The target is profilin from Cypriniformes.

Target sequence: MNPFPRLLEDCLINTNNVESAAIIVSKTKNITGACNYTDSPEQTQKFLDAFKHLEATRRRGLVFRDQLYVCVRADQHSIYTKREGHGLILVKTSLYLIVATYSEDMYPSICVEAVEKLGK

Starting minibinder sequence: SPEDRRFEELLREARERGQEEMVEIAIAVRKIGAVAFPGPEAFRKFLRRVIRFLERLLREVEANS

The two are predicted to dock like this:
């Protein structure tokens, strides 16, 4: 039994900071665990290709759901990208690709300290 | 930090028990959280949730071995 979709849900999704997450088998592109995530094998192949061409990814970013995400940081293990308050995080392991998305709109309720300073 | 030390201990324990998949996924989840939970307090709270989950999972592995 694979407990790791539960890890994504309990530690990432249920905190309301992460909108969606998935664990994808890199070799087959099958989604073996997901919370709020659906996408095609073609999108998954674009993610895997981004890891194969890190310099291009750093320069050009990454297209996700027809939107260009600007690369913040990329190396052989992880790619972080952003677009207008939306984040896309990719982490590659030996067997898996882990995908997560977040929205900075969720941050106002979590960044209470910063809001309190501004509102005072 | 105490949380960083505990997380590394749990990864070492998981490796010793042959739980390489658990180790890989836990490292990946921590990297995601470092981006998704900005600020030291938010990240520390997140990492404690990961630690508690891993502790439970390792106890289940032990009980079934």
């Amino acid at each position: 039994m694979n407990p790791f979709p539960r890890l994504l849900e309990d530690c990432l999704i249920n905190t309301n900071n992460v909108e969606s997450a998935a664990i994808i088998v890199s070799k087959t592109k099958n989604i073996t665990g997901a919370c709020n995530y659906t996408d095609s094998p073609e999108q998954t192949q674009k993610f895997l290709d981004a890891f194969k061409h890190l310099e291009a990814t750093r320069r050009r970013g990454l297209v996700f759901r027809d939107q260009l995400y600007v690369c913040v940081r990329a190396d052989q293990h992880s790619i972080y990208t952003k677009r207008e308050g939306h984040g896309l995080i990719l982490v590659k392991t030996s067997l898996y690709l882990i995908v997560a998305t977040y929205s900075e709109d969720m941050y106002p309720s979590i960044c209470v300290e910063a809001v309190e300073k501004l509102g005072k | 930090s105490p949380e960083d030390r505990r997380f590394e201990e749990l990864l070492r324990e998981a490796r010793e028990r042959g739980q390489e998949e658990m180790v890989e996924i836990a490292i990946a989840v921590r990297k995601i959280g470092a981006v998704a939970f900005p600020g030291p307090e938010a990240f520390r709270k997140f990492l404690r949730r990961v630690i508690r989950f891993l502790e439970r999972l390792l106890r289940e592995v032990e009980a079934n071995s």

All structures and binding outcomes here are predictions drawn from a computed interface, not measurements.

## Variant 1: K45R

K45R seems to enhance predicted affinity over the starting design. The position lies in binder helix 3, and neither lysine nor arginine holds a steady contact with the target there. Both carry a positive charge, and the contacts do not explain the gain. Arg45 is carried forward, and this variant becomes the reference, the best design so far, on which the next replacement is made.

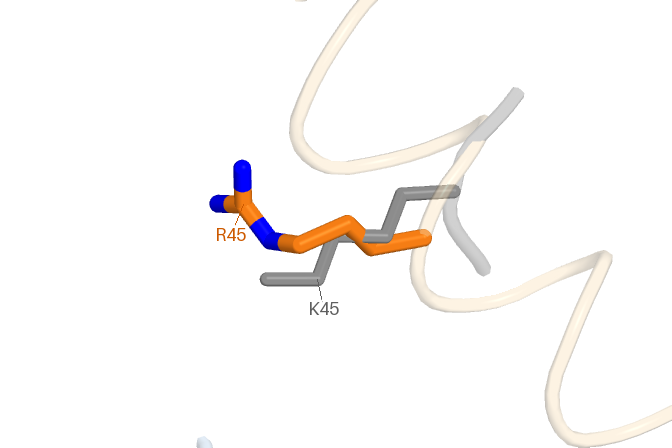
K45R has no target residue near enough to draw; close-ups show the old side chain in gray, the new one in orange and any target residues in blue. Here and below, any dashes link polar atoms that lie close in one sampled model; only those that persist from model to model count as bonds in the text.

## Variant 2: F46H

Carrying F46H, the binder is expected to attach about as firmly as the reference. Phe46, in binder helix 3, rests against Cys11 and Leu12 of a target helix. The more polar histidine exchanges that packing for a hydrogen bond to the Cys11 backbone, while several contacts shift elsewhere. The gains and losses may roughly cancel. The reference keeps Phe46.

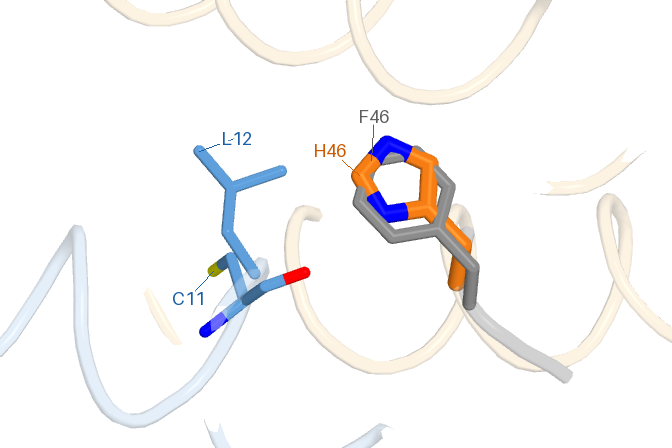
F46H beside target Cys11 and Leu12.

## Variant 3: E24I

Relative to the reference, E24I is predicted to strongly disfavor complex formation. Glu24, in binder helix 2, hydrogen-bonds to Thr93 and Ser94 in a target loop. Isoleucine touches target Thr93 and Tyr96, but its side chain cannot form hydrogen bonds, which probably leaves the loop's polar groups without a partner. Binder Met22 also loses contact with target Phe4. Glu24 stays.

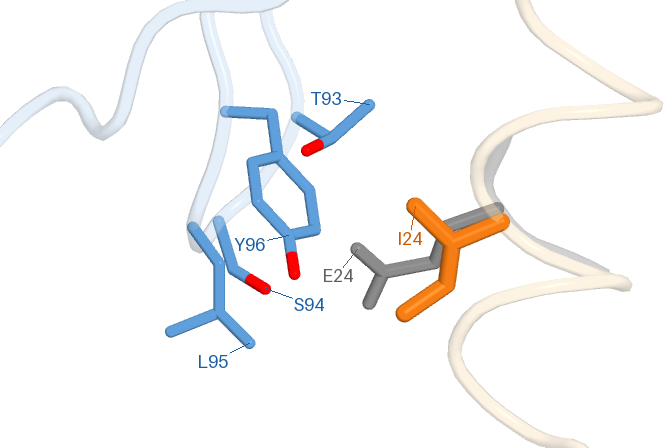
E24I with target Thr93, Ser94, Leu95 and Tyr96.

## Variant 4: I25A

I25A makes for a far better predicted binder. Ile25, in binder helix 2, lies against target Phe4, Ile23 and Tyr96, whereas alanine reaches only Phe4. Nearby, binder Met22 gains target Pro3, and binder Glu24 now touches target Leu95 and hydrogen-bonds to its backbone. Some contacts disappear, including the hydrogen bond from binder Glu21 to target Tyr96.

A plausible reading is that the branched isoleucine crowds this spot, and that the small, helix-friendly alanine lets its neighbors settle better. A side chain can touch more of the target and still fit less well. Ala25 joins Arg45 in the reference.

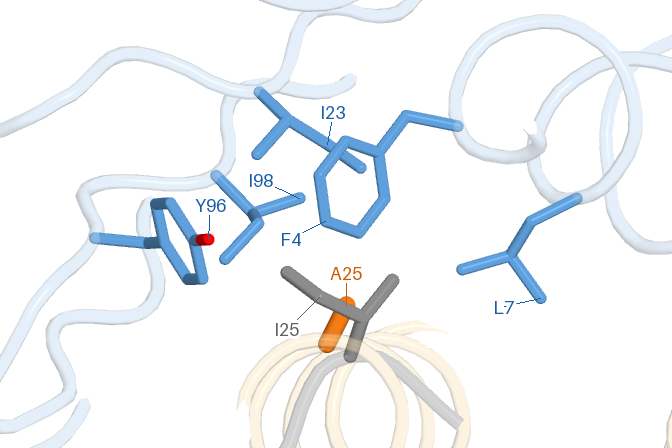
I25A among target Phe4, Leu7, Ile23, Tyr96 and Ile98.

## Variant 5: K31Y

For the K31Y variant, the modeled interface binds far worse than that of the reference. Lys31, in binder helix 2, leans on Val91 in a target strand. Tyrosine keeps that contact and adds target Leu118, so the contacts alone do not explain the drop. The rigid ring may be hard to accommodate, or the lost charge may matter. Lys31 is retained.

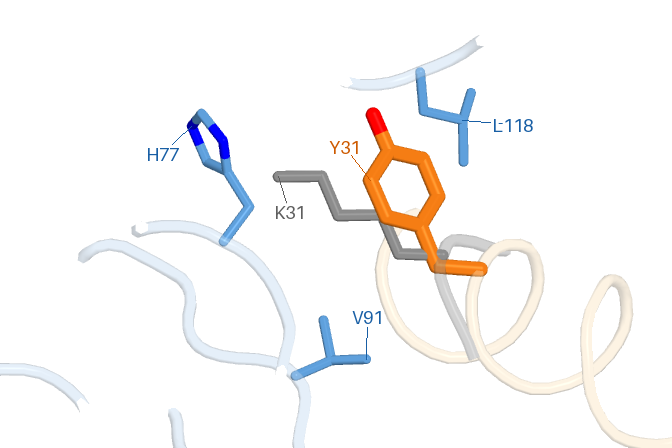
K31Y near target His77, Val91 and Leu118.

## Variant 6: P40V

P40V seems to leave predicted affinity essentially intact. Neither proline nor valine makes a lasting target contact from this position in binder helix 3. Removing proline frees the backbone from its ring, and elsewhere binder Glu24 picks up target Thr93, but neither change brings an evident benefit. The reference keeps Pro40.

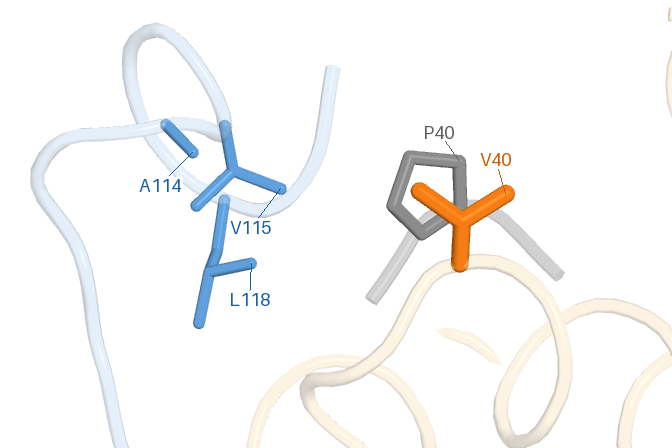
P40V shown with target Ala114, Val115 and Leu118.

## Variant 7: E21D

With E21D, the binder is predicted to hold the target about as firmly as before. Glu21, in binder helix 2, touches target Tyr96. The shorter aspartate keeps both the charge and the contact and adds a hydrogen bond to Tyr96, while binder Glu24 shifts its packing from that tyrosine to target Thr93. A new hydrogen bond often just replaces one to water, which may be why this one adds so little. Glu21 remains.

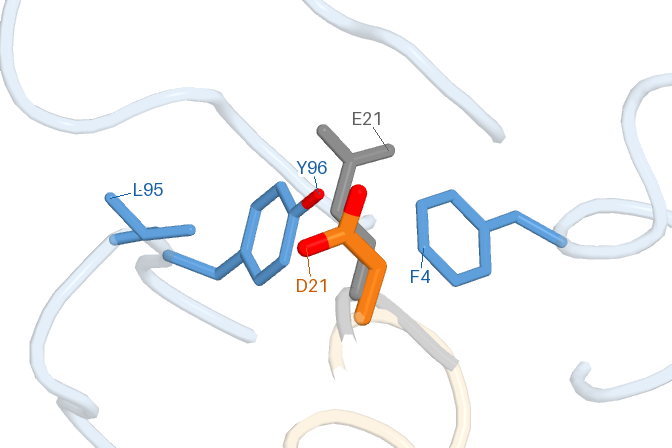
E21D beside target Phe4, Leu95 and Tyr96.

## Variant 8: F53V

Compared with the reference, F53V strongly disfavors complex formation in the model. Phe53, in binder helix 3, spreads its ring over Arg6, Leu7 and Cys11 of the target helix. Valine keeps Leu7 and Cys11 but falls short of Arg6. Despite some gains elsewhere, binder Met22 loses target Phe4, and binder Arg49 loses its hydrogen bond to the backbone of target Asp10. The site seems to need breadth as well as hydrophobicity, and Phe53 stays.

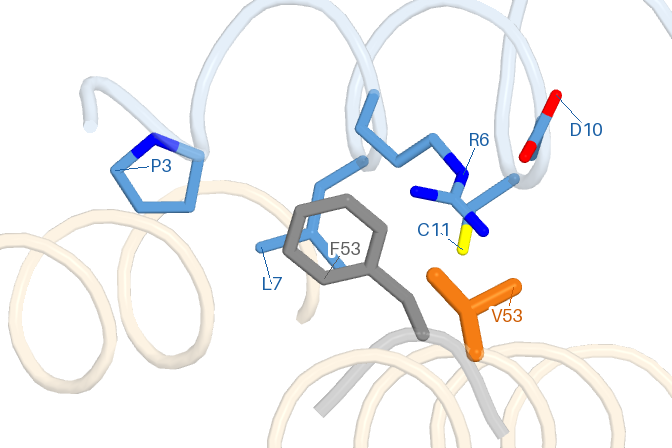
F53V against target Pro3, Arg6, Leu7, Asp10 and Cys11.

## Variant 9: A28Y

A28Y is predicted to make a far worse binder. Ala28, in binder helix 2, sets its methyl group against Val91 and Ile98 on the target's strands. The tyrosine cannot be placed reliably in the modeled complex, so its contacts are unknown. The likely trouble is that a large ring does not fit a space suited to a methyl group. Ala28 is kept.

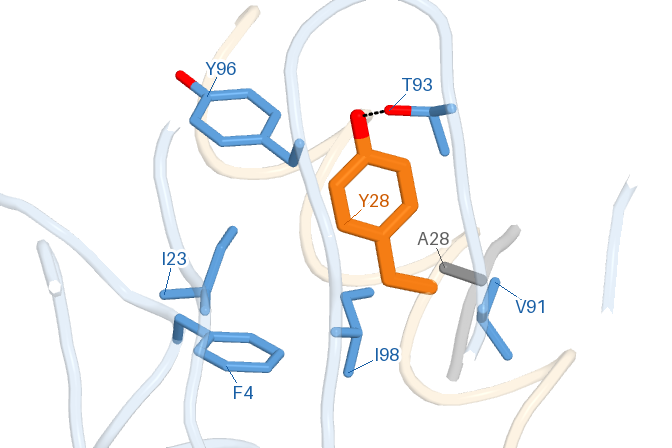
A28Y with target residues including Val91, Tyr96 and Ile98.

## Variant 10: E24R

For the E24R variant, the interface is expected to bind far worse. In the reference, binder Glu24 hydrogen-bonds to target Thr93, Ser94 and the Leu95 backbone. The position of the arginine is too uncertain to assign contacts. It reverses the charge, adds length and offers hydrogen-bond donors in place of acceptors, any of which could be a poor match for this loop. The reference is unchanged.

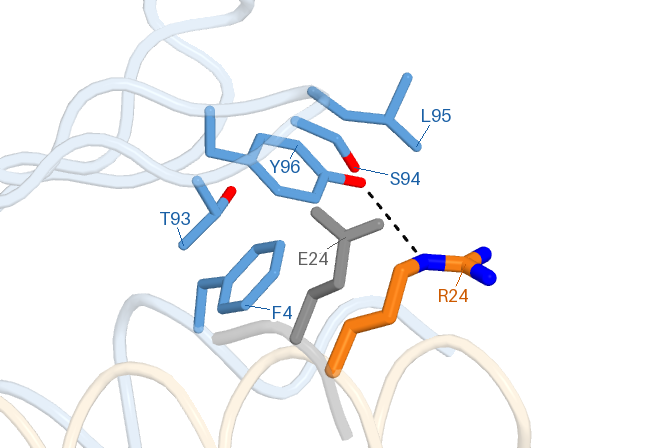
E24R with target Phe4 and the stretch from Thr93 to Tyr96.

## Variant 11: E24S

E24S seems to diminish predicted affinity. Serine preserves the hydrogen bond to target Thr93 and the packing against Tyr96, but gives up the bonds to Ser94 and the Leu95 backbone. Its short polar side chain apparently does part of glutamate's job, which would fit a milder penalty than those of isoleucine and arginine. The binder keeps Glu24.

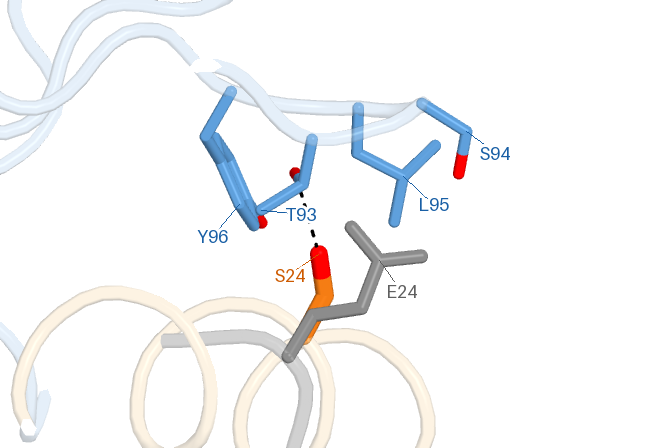
E24S facing target Thr93, Ser94, Leu95 and Tyr96.

## Variant 12: F53D

Carrying F53D, the binder is expected to attach far less firmly. Aspartate still touches target Leu7, but it loses Arg6 and Cys11 and brings its negative charge close to that of target Asp10. Contacts also rearrange along binder helix 2, where Met22 again parts from target Phe4. Charge repulsion probably compounds the loss of the broad nonpolar ring. Phe53 is retained.

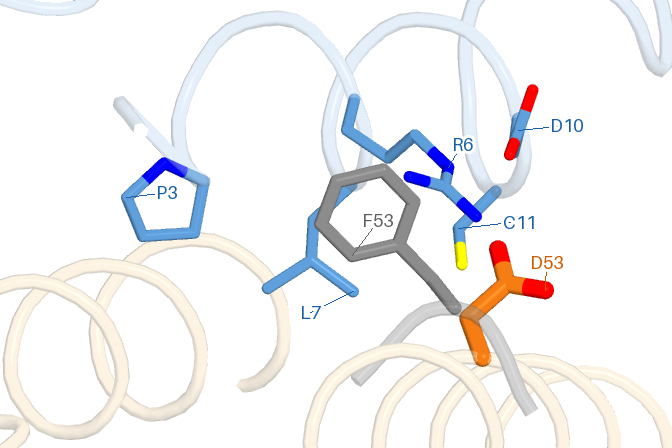
F53D beside target Pro3, Arg6, Leu7, Asp10 and Cys11.

## Variant 13: E24Q

Relative to the reference, E24Q is computed to disfavor complex formation. Glutamine has nearly the shape of glutamate and keeps the hydrogen bonds to target Thr93, Ser94 and the Leu95 backbone, even adding one to the Ser94 backbone. The contacts therefore do not account for the decline. Taken with the other replacements here, it suggests that a charged carboxylate is a better hydrogen-bond partner for this loop than a neutral group. Glu24 stays.

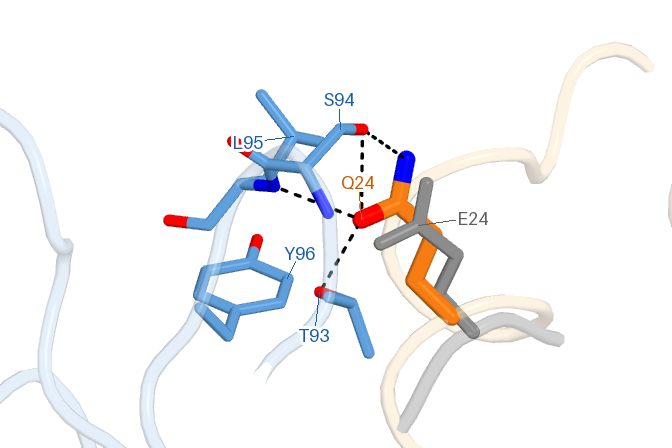
E24Q alongside target Thr93, Ser94, Leu95 and Tyr96.

## Variant 14: V35I

V35I makes for a binder of about the same predicted strength. Val35, in binder helix 2, sits against Tyr80 and Ile89 on the target's strands, and isoleucine meets the same partners. Both are branched and nonpolar, and the extra carbon seems to be tolerated without finding anything new to touch. The reference keeps Val35.

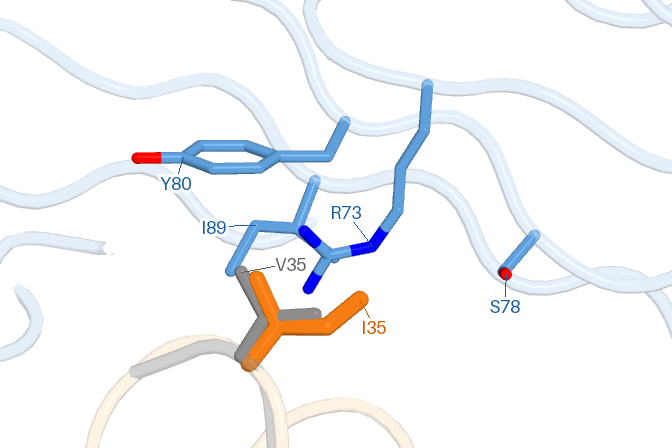
V35I near target Arg73, Ser78, Tyr80 and Ile89.

## Variant 15: V61L

For the V61L variant, the modeled interface binds much as the reference does. The position lies late in binder helix 3, where neither side chain engages the target consistently. Binder Pro38 gains a contact with target Ile110, with no apparent effect on the outcome. Val61 remains.

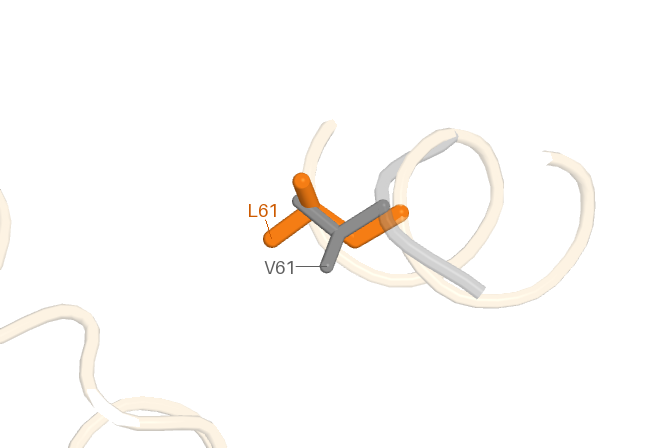
V61L, with no target residue close enough to be shown.

## Variant 16: F53H

F53H seems to diminish predicted affinity sharply. Histidine touches target Asp10 and Cys11 but loses phenylalanine's contacts with Arg6 and Leu7. Binder Met22 once more loses target Phe4, and binder Glu24 loses its hydrogen bond to target Thr93. A ring alone is apparently not enough: like valine and aspartate, histidine offers less nonpolar surface than phenylalanine. Phe53 is kept.

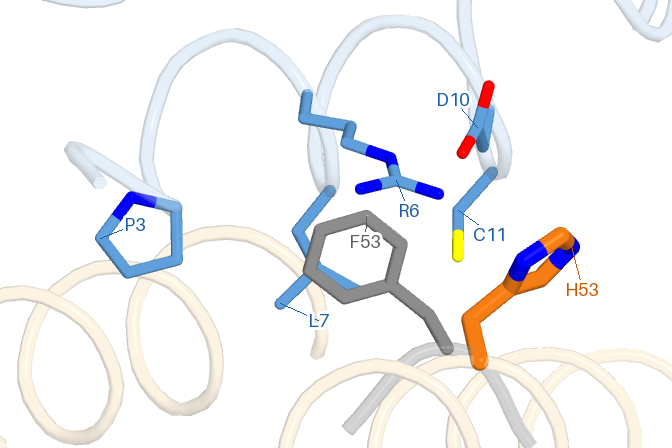
F53H with target Pro3, Arg6, Leu7, Asp10 and Cys11.

## Variant 17: L57Y

With L57Y, the binder is predicted to attach more firmly. Leu57, in binder helix 3, contacts Pro3 near the start of the target chain, and tyrosine keeps the same partner. Aromatic rings often stack well against proline, so the gain may reflect a better version of the same contact. Binder Glu24 also adds packing against target Thr93. Tyr57 joins Arg45 and Ala25 in the reference.

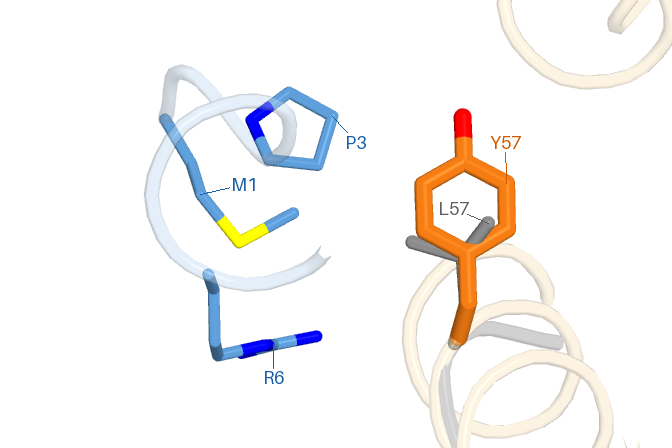
L57Y beside target Met1, Pro3 and Arg6.

## Variant 18: V29Q

Relative to the updated reference, V29Q is predicted to strongly disfavor complex formation. Val29, in binder helix 2, nestles against target Leu7 and Leu12. Glutamine keeps both, adds target Cys11 and hydrogen-bonds to the Leu7 backbone. Although the contacts look richer, fitting a longer, polar side chain between leucines and stripping it of water probably costs more than the bond returns. Val29 stays.

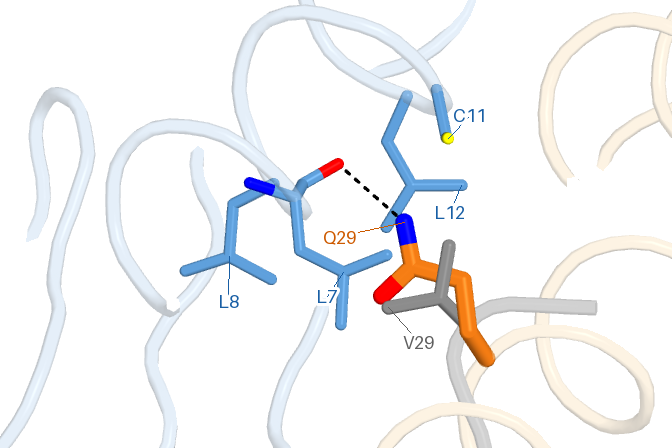
V29Q among target Leu7, Leu8, Cys11 and Leu12.

## The design and its interface

The best design of the series carries I25A+K45R+L57Y. It is predicted to bind far better than the start, and its interface is modeled with confidence.

Final sequence: SPEDRRFEELLREARERGQEEMVEAAIAVRKIGAVAFPGPEAFRRFLRRVIRFLERYLREVEANS

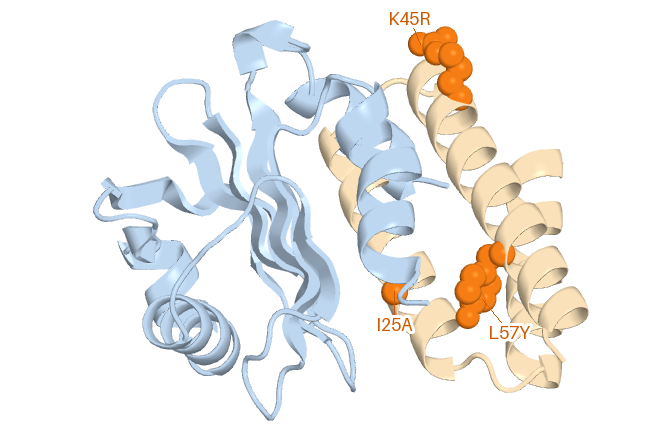
The whole final complex, with the target in pale blue, the binder in pale orange and the side chains of I25A+K45R+L57Y as orange spheres.

The predictions favor a closely fitted nonpolar face on binder helix 2: small alanines at 25 and 28, valine at 29 against target Leu7 and Leu12, and valine or isoleucine at 35. Binder Ile32 bridges target Leu12 and the strand residues Ile89, Val91, Ile98 and Ala100, although no variant tests it. Beside this face, the target loop from Thr93 to Leu95 is best served by glutamate at binder position 24.

On binder helix 3, the predictions favor broad aromatic side chains along the target helix, with Phe53 over target Arg6, Leu7, Asp10 and Cys11, and Tyr57 against target Pro3. Arginine is preferred to lysine at 45, for no reason visible in the contacts. Binder positions 21, 40, 46 and 61 tolerate the replacements tried.

The choices to avoid, by these predictions, are bulk at binder positions 25 and 28, a long polar side chain at 29, tyrosine at 31, loss of the carboxylate at 24, and a smaller or more polar residue at 53.